# Mutations in an antibody Fv designed against FAD:protein FMN transferase

The target is FAD:protein FMN transferase from Myxococcota.

Target sequence: MAAAAPLPPRIRRTLELVYGVPGVTAARVWQWHNCVAVGVRPSSACAPAELLGRVEAAVSGLREADETWDFGLLDA

Starting Fv, numbered sequentially along each chain: VH: EVQLVQSGAEVKKPGSSVKVSCKASGGTFSNSAFSWVRQAPGQGLEWMGGISLVLDTINYAQKFQGRVTITADESTSTAYMELSSLRSEDTAVYYCARRTYDEEVGMFTKPSWGQGTLVTVSS VL: NFMLTQPHSVSESPGKTVTISCTRSSGNIGDYNVYWYQQRPGSAPTTVIYRNDQRPSGVPDRFSGSIDSSSNSASLTISGLKTEDEADYYCQSDDSGLFTGVFGGGTKLTVL

Structure prediction before any mutation:
């Protein structure tokens, strides 16, 4: 069985916090240089802009000083 | 294809413990989330707890808190559920179910189910 | 701390359509992922709907899932009923996205 490497710990922590937000049905995190991007898919009952605000709040404690964090919706 | 093979049936005495294994093949084991679900004879499905390797979390149903321990061994690609202080009402088929996180779409796959392990608790 | 309530049994004739409901007692069902499982006697469950309305490969397109926020319920709809659809059906709500959650009590489907 060929195994891919586990997700980096910081991406795992970010995903844990994002998935803890009610209304998140999918989530993906990218990291490169000093940037982090968080993409989420809202449930049909959730207002997307409100969800993104809750997601940003949920992960705010993970931000490091010189970082840029971007929050957006995953495509369909 | 992801497959789950569970350990064989067991007969246990009241007060003892049972440890059921669930060996996974296919996919990346460290991206897995496992649930343990039991079904007593003639009854419905009852969630006992689960472990998400991908998110490094463990959760137990309140009913089983203190009696159940869920673990995983990456070197053998095997998840385990141990239930202690067995009683006759713990007689049931125990299932494992697995989802894996798909990094490309940001979602977990559909659950795949093991074949079940009958645990009979009798004197 | 919530419950998912399903009818104990439903029955319908071959070729017809049946809908099995799954009503959530608290919280908004639409905030979470709902799964539907089919279980034939003596067999392990199999997944027929995941993430509310997604159908796995190999599941006939006559199976569909939906969410109704106004009644706080999920539904499994099976059209063009066949005798092989006779089984127990369970819903599950996954509150954390981590494959943890509550099962409904199950519905026995009889195809007359």
């Amino acid at each position: 069985m060929a195994a891919a490497a586990p997700l980096p710990p910081r991406i795992r922590r970010t995903l844990e916090l994002v998935y803890g937000v009610p209304g998140v049905t999918a989530a993906r995190v990218w990291q490169w240089h000093n940037c982090v991007a968080v993409g989420v898919r809202p449930s049909s009952a959730c207002a997307p802009a409100e969800l993104l605000g809750r997601v940003e709040a949920a992960v705010s404690g993970l931000r490091e000083a010189d970082e840029t964090w971007d929050f957006g919706l995953l495509d369909a | 294809e992801v497959q789950l093979v569970q350990s064989g049936a067991e007969v246990k005495k009241p007060g003892s413990s049972v440890k059921v294994s669930c060996k996974a093949s296919g996919g990346t084991f460290s991206n897995s989330a496992f649930s343990w679900v039991r079904q007593a004879p003639g009854q419905g499905l009852e969630w006992m707890g689960g472990i998400s390797l991908v998110l490094d979390t463990i959760n137990y149903a309140q009913k089983f808190q203190g009696r159940v321990t869920i673990t995983a061994d990456e070197s053998t690609s095997t998840a385990y559920m141990e239930l202690s202080s067995l009683r006759s009402e713990d007689t049931a088929v125990y299932y494992c179910a697995r989802r894996t996180y798909d990094e490309e779409v940001g979602m977990f796959t559909k659950p795949s189910w093991g074949q079940g392990t009958l645990v009979t608790v009798s004197s | 701390n919530f419950m998912l309530t399903q009818p104990h049994s439903v029955s319908e004739s071959p070729g017809k359509t049946v809908t099995i409901s799954c009503t959530r007692s608290s919280g908004n069902i639409g905030d979470y992922n709902v799964y539907w499982y089919q279980q034939r006697p003596g067999s392990a469950p199999t997944t027929v709907i995941y993430r509310n309305d997604q159908r796995p490969s190999g599941v006939p397109d006559r199976f569909s899932g939906s969410i109704d926020s106004s009644s706080n319920s999920a539904s499994l709809t099976i059209s063009g009923l066949k005798t092989e659809d006779e089984a127990d059906y369970y819903c599950q709500s996954d509150d954390s996205g981590l494959f943890t959650g509550v099962f409904g009590g199950g519905t026995k489907l009889t195809v007359l």

All structures and effects described here are computational predictions, and none has been confirmed by experiment.

1. VL G97H replaces a CDR-L3 glycine that only grazes target Y19. The mutation is predicted to boost binding and is carried forward. The histidine makes no stable target contact, and elsewhere VL R51 no longer lies near the like-charged target R41. No direct contact explains the gain.

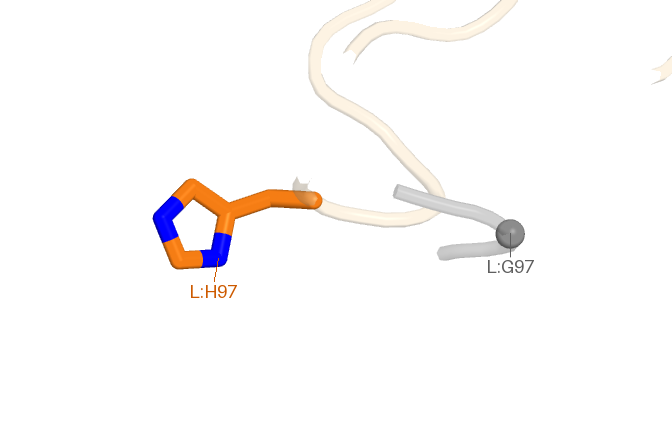
VL G97H, with the old binder overlaid on the new pose, shows the old residue in gray and the new in orange; target residues, blue in other close-ups, are too distant to appear. Only one of the repeated predictions is pictured each time, with dashes for its possible hydrogen bonds; only those that persist from model to model count as bonds in the text.

2. VH T28M + VL G30L alters a CDR-H1 threonine resting against target A4 and a CDR-L1 glycine whose backbone hydrogen-bonds to target S43. Predicted binding is weaker than for the best design so far, and the pair is dropped. The methionine spans target A3 to P6, while the leucine keeps the bond and reaches target A45. These added contacts do not explain the loss, and neither mutation can be singled out.

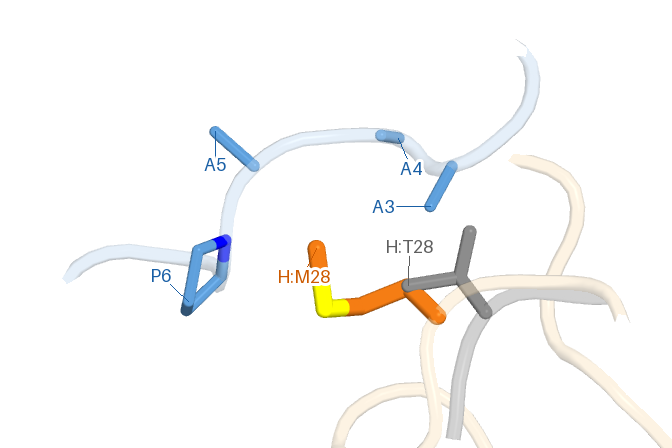
VH T28M is shown with target A3, A4, A5 and P6.

3. VH G106Y changes a CDR-H3 glycine whose backbone hydrogen-bonds to target Y19 and to the backbone of target A27. It is expected to hurt greatly and is rejected. The Fv cannot be placed reliably, perhaps because such closely paired backbones leave little room for a ring.

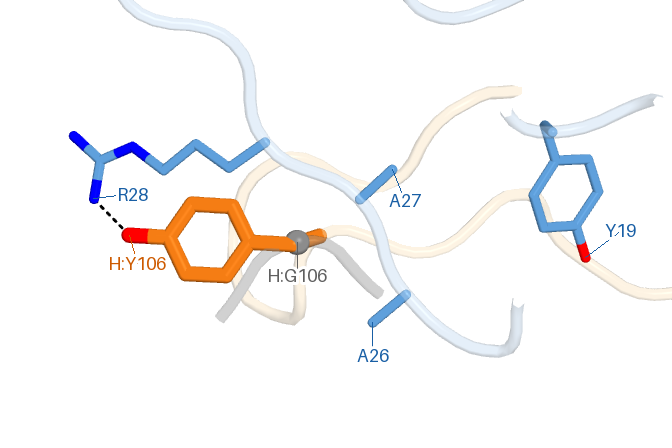
VH G106Y is shown with target Y19, A26, A27 and R28.

4. VL D31Y replaces a CDR-L1 aspartate that lies against target P22 and G23 and shares a backbone hydrogen bond with the latter. Predicted binding is stronger, making this the best design so far. Tyrosine preserves those contacts and adds target A45 and C46, while VL R51 returns to the vicinity of target R41. An aromatic ring probably suits these largely nonpolar loops better than a carboxylate.

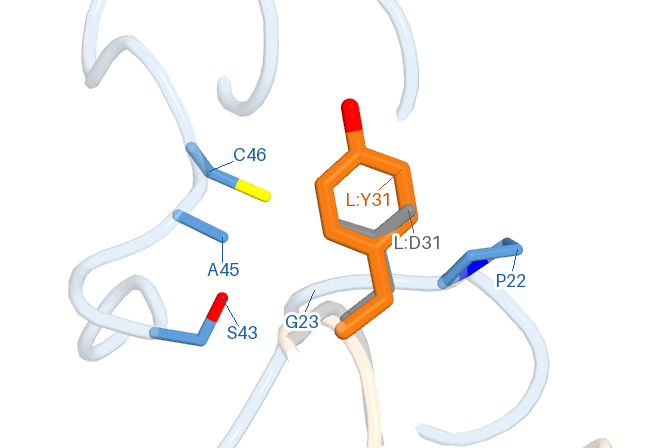
VL D31Y is shown with target P22, G23, S43, A45 and C46.

5. VH G106F substitutes the glycine bonded to target Y19 and A27. It is predicted to diminish binding sharply, so glycine stays. Phenylalanine retains both bonds and meets target R28 and L74, but VH E103 and E104 lose their backbone bonds to target R28, and VH E103 leaves target L7. The ring appears to fit only by displacing the neighbouring part of the loop.

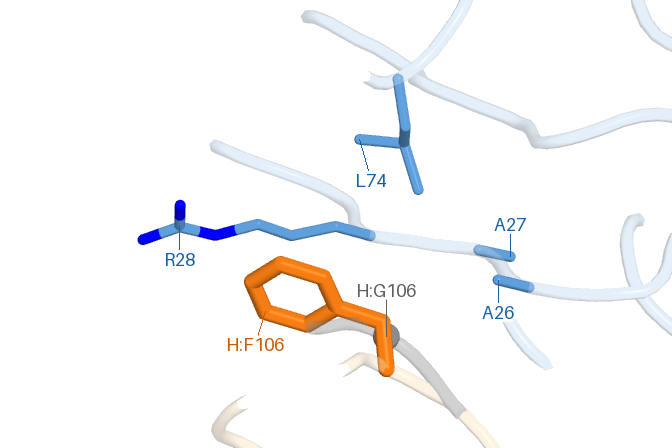
VH G106F is shown with target A26, A27, R28 and L74.

6. VH E104D + V105N changes two CDR-H3 residues: a glutamate whose backbone bonds to target R28, and a valine in marginal contact with target A26, R28 and L74. The pair is expected to help, and both mutations are kept. The contacts are unchanged and offer no explanation. Aspartate and asparagine often favor turns and may stabilize the loop's shape, though their separate effects are unknown.

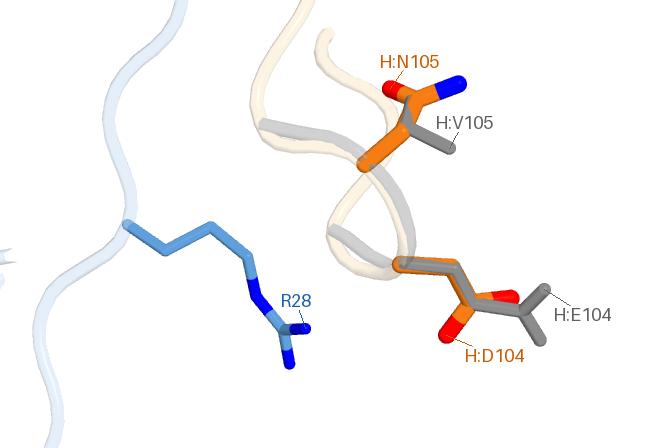
VH E104D + V105N is shown with target R28.

7. VH N31L replaces a CDR-H1 asparagine that brushes target L7. Predicted binding is essentially unchanged, and asparagine remains. Leucine settles against target L7, and VH D56 gains contact with target R12, but these additions seem to contribute little.

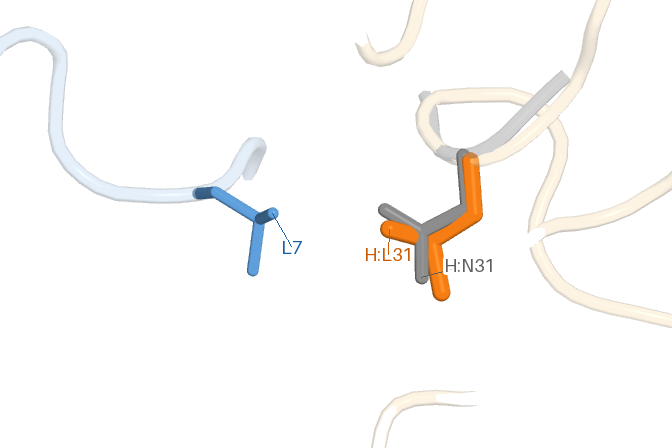
VH N31L is shown with target L7.

8. VH D104E + F108L alters the aspartate whose backbone bonds to target R28 and a CDR-H3 phenylalanine lying against target Y19. Predicted binding is much weaker, and the mutant is discarded. No dependable binding geometry emerges. Because earlier designs accommodate VH E104, lost aromatic packing is the likelier cause, although VH F108L is not tested alone.

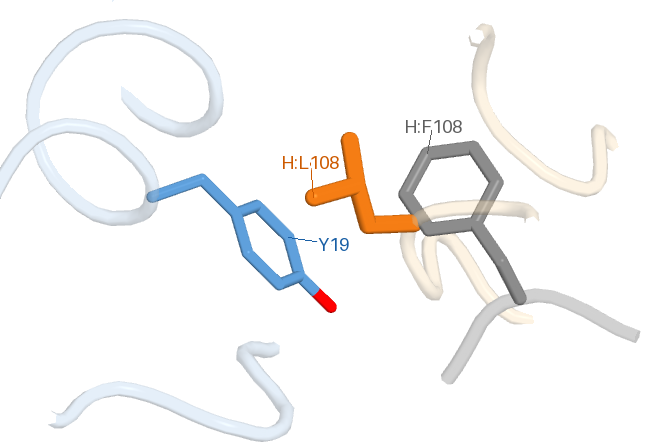
VH F108L is shown with target Y19.

9. VH E103V replaces a CDR-H3 glutamate that contacts target L7 and bonds through its backbone to target R28. The expected effect is neutral, so the best design so far stands. Valine maintains both interactions, suggesting that the negative charge is dispensable.

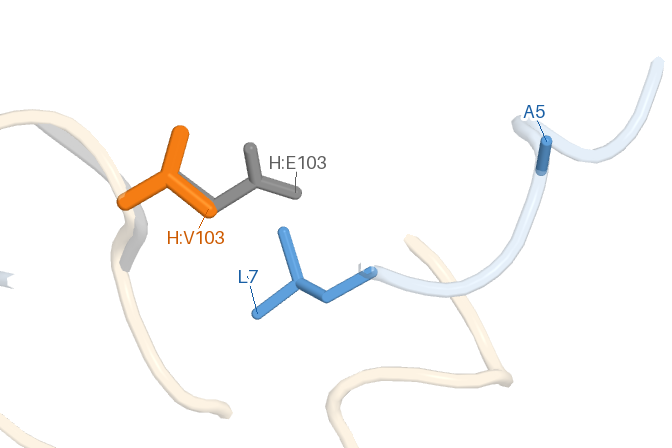
VH E103V is shown with target A5 and L7.

10. VH E103Y puts tyrosine at the same position, beside target L7 and R28. This mutation is predicted to diminish binding and is not adopted. Both interactions persist, so the contacts leave the loss unexplained. The site may accept glutamate or valine more easily than a bulky ring.

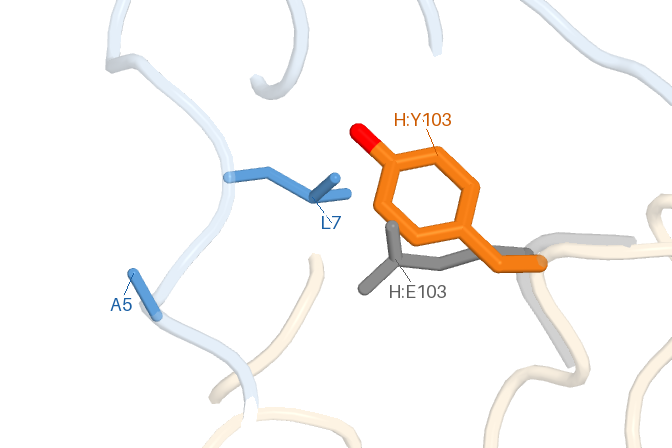
VH E103Y is shown with target A5 and L7.

11. VH D104E + G106P changes two residues that bond through their backbones, the first to target R28 and the second to target Y19 and A27. The pair is expected to hurt severely and is set aside. The modelled complex is unreliable. Proline lacks an amide hydrogen and restricts the backbone, which could disrupt pairing with target A27, but this mutant cannot separate the two mutations.

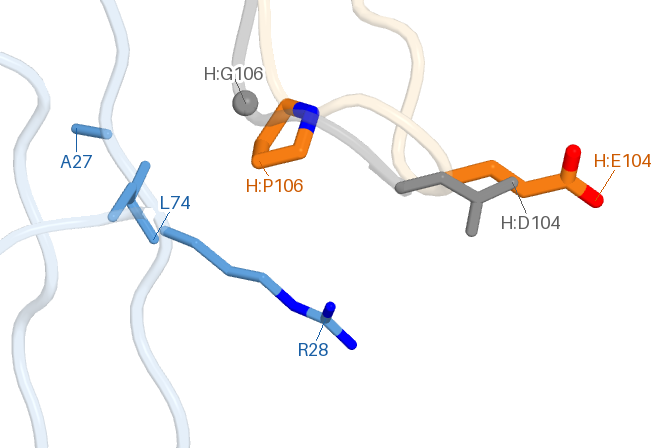
VH D104E + G106P is shown with target A27, R28 and L74.

12. VH T28A shortens the threonine that rests on target A4. Predicted binding stays about level, and threonine is retained. Alanine makes the same contact, so the hydroxyl group probably matters little.

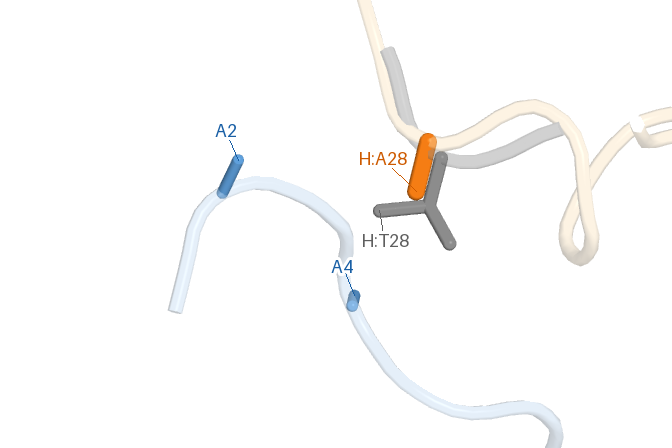
VH T28A is shown with target A2 and A4.

13. VL R51F removes a CDR-L2 positive charge close to target R41. Predicted binding is far weaker, so arginine stays. Phenylalanine only skims target T25 and R41, and VL Y31 loses its packing against target G23. Any relief of repulsion is apparently outweighed, possibly because arginine helps position the neighbouring loops.

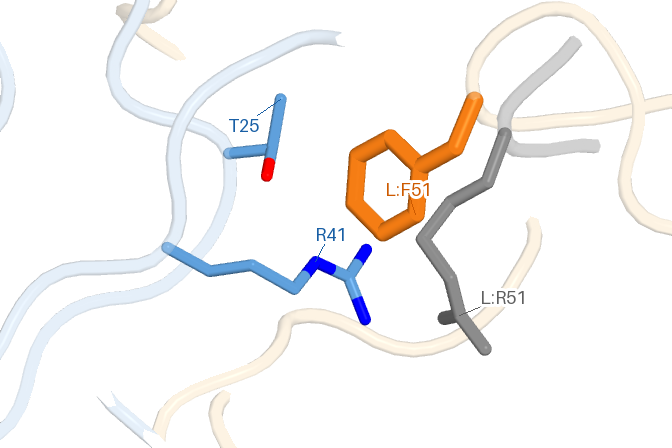
VL R51F is shown with target T25 and R41.

14. VH G106L places an aliphatic side chain on the backbone that bonds to target Y19 and A27. It is predicted to diminish binding greatly and is rejected. The Fv has no well-defined placement, suggesting that the difficulty here extends beyond aromatic rings.

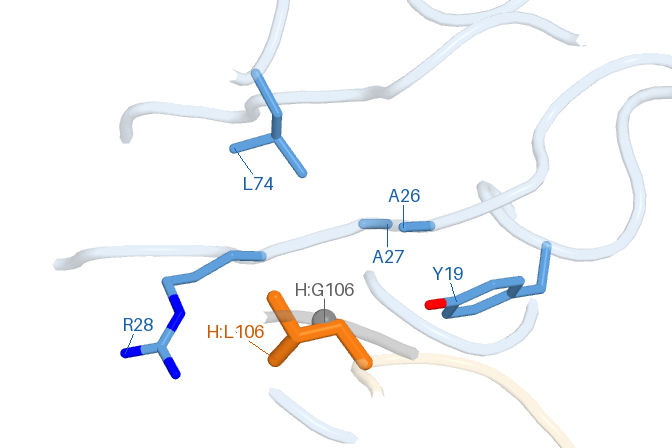
VH G106L is shown with target Y19, A26, A27, R28 and L74.

15. VH G106P, now alone, replaces the same glycine partner of target Y19 and A27. Predicted binding is again much weaker, and glycine is kept. The bound arrangement is uncertain. Proline thus suffices for a large loss without VH D104E, and all the single mutations here are consistent with a need for glycine's small size or backbone freedom.

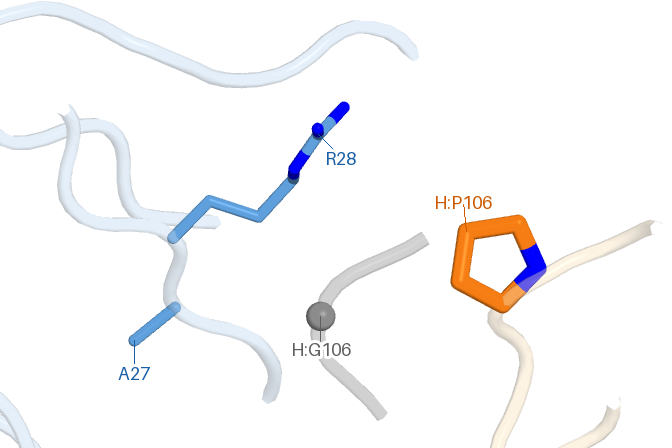
VH G106P, overlaid on the earlier design's pose, is shown with target A27 and R28.

16. VH Y101F + G106W changes that glycine together with a CDR-H3 tyrosine that contacts target L7 and L15 and hydrogen-bonds to the backbone of target A27. The combination is expected to hurt badly and is dropped. No trustworthy complex is obtained. Tryptophan could plausibly account for the loss, so the cost of removing the tyrosine hydroxyl remains unknown.

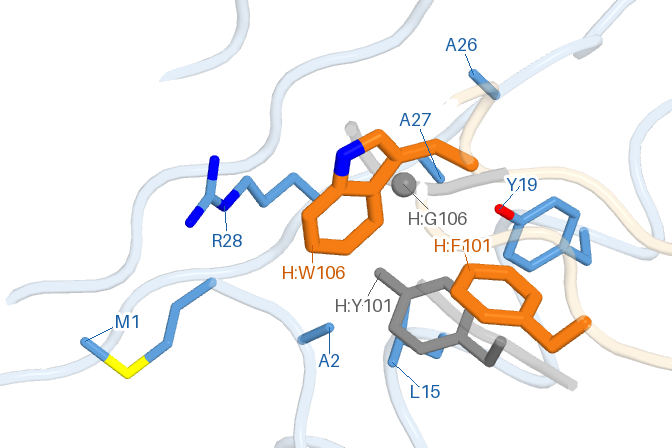
VH Y101F + G106W is shown with target residues including L15, Y19, A26, A27 and R28.

17. VH M107N replaces a CDR-H3 methionine nestled against target A26 and R41. Binding is predicted to weaken, and methionine remains. Asparagine forms a hydrogen bond to target R41 but gives up both packing contacts, and the new bond probably cannot repay that loss.

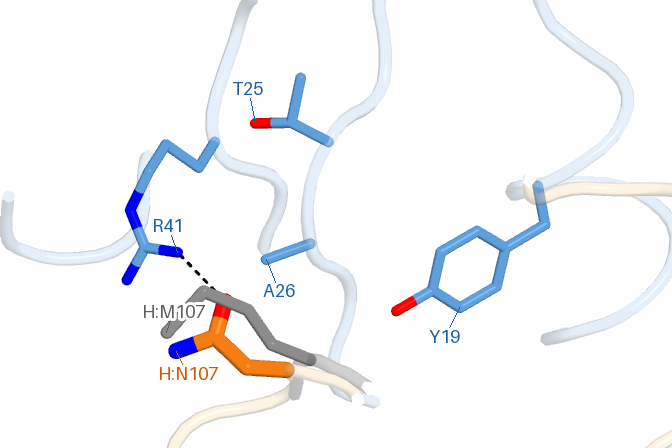
VH M107N is shown with target Y19, T25, A26 and R41.

The best design overall carries VH E104D + V105N and VL D31Y + G97H. Its predicted binding is much stronger than that of the starting Fv, and its interface is modelled with confidence.

Final sequence: VH: EVQLVQSGAEVKKPGSSVKVSCKASGGTFSNSAFSWVRQAPGQGLEWMGGISLVLDTINYAQKFQGRVTITADESTSTAYMELSSLRSEDTAVYYCARRTYDEDNGMFTKPSWGQGTLVTVSS VL: NFMLTQPHSVSESPGKTVTISCTRSSGNIGYYNVYWYQQRPGSAPTTVIYRNDQRPSGVPDRFSGSIDSSSNSASLTISGLKTEDEADYYCQSDDSHLFTGVFGGGTKLTVL

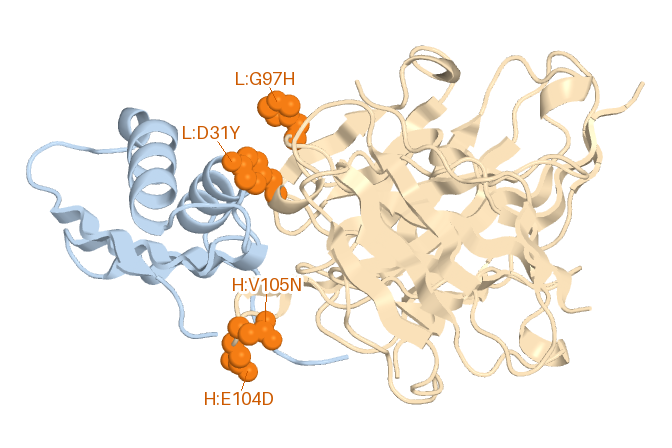
The final complex is shown with the target in pale blue, the Fv in pale orange and the side chains that differ from the start as orange spheres.

The predictions favor a binder whose CDR-H3 backbone lies close along the target strand at A27 and R28. The clearest preference is for glycine at VH 106, where every replacement tested is accompanied by a large loss. Beside it, they favor methionine over a short polar residue at VH 107 and, less certainly, phenylalanine at VH 108 against target Y19. VH D104 and N105 are favored as a pair. VH Y101, L55 and T57 together contact the target helix at L15 and E16, but their individual requirements are unresolved.

In VL, the predictions favor tyrosine at 31 against target P22, G23, A45 and C46, histidine at 97 despite its lack of stable contact, and arginine over phenylalanine at 51 despite the nearby like charge. VH 28 tolerates alanine, VH 31 leucine and VH 103 valine. They argue against tyrosine at VH 103 and, above all, against gaining side-chain contacts at the expense of the CDR-H3 backbone hydrogen bonds.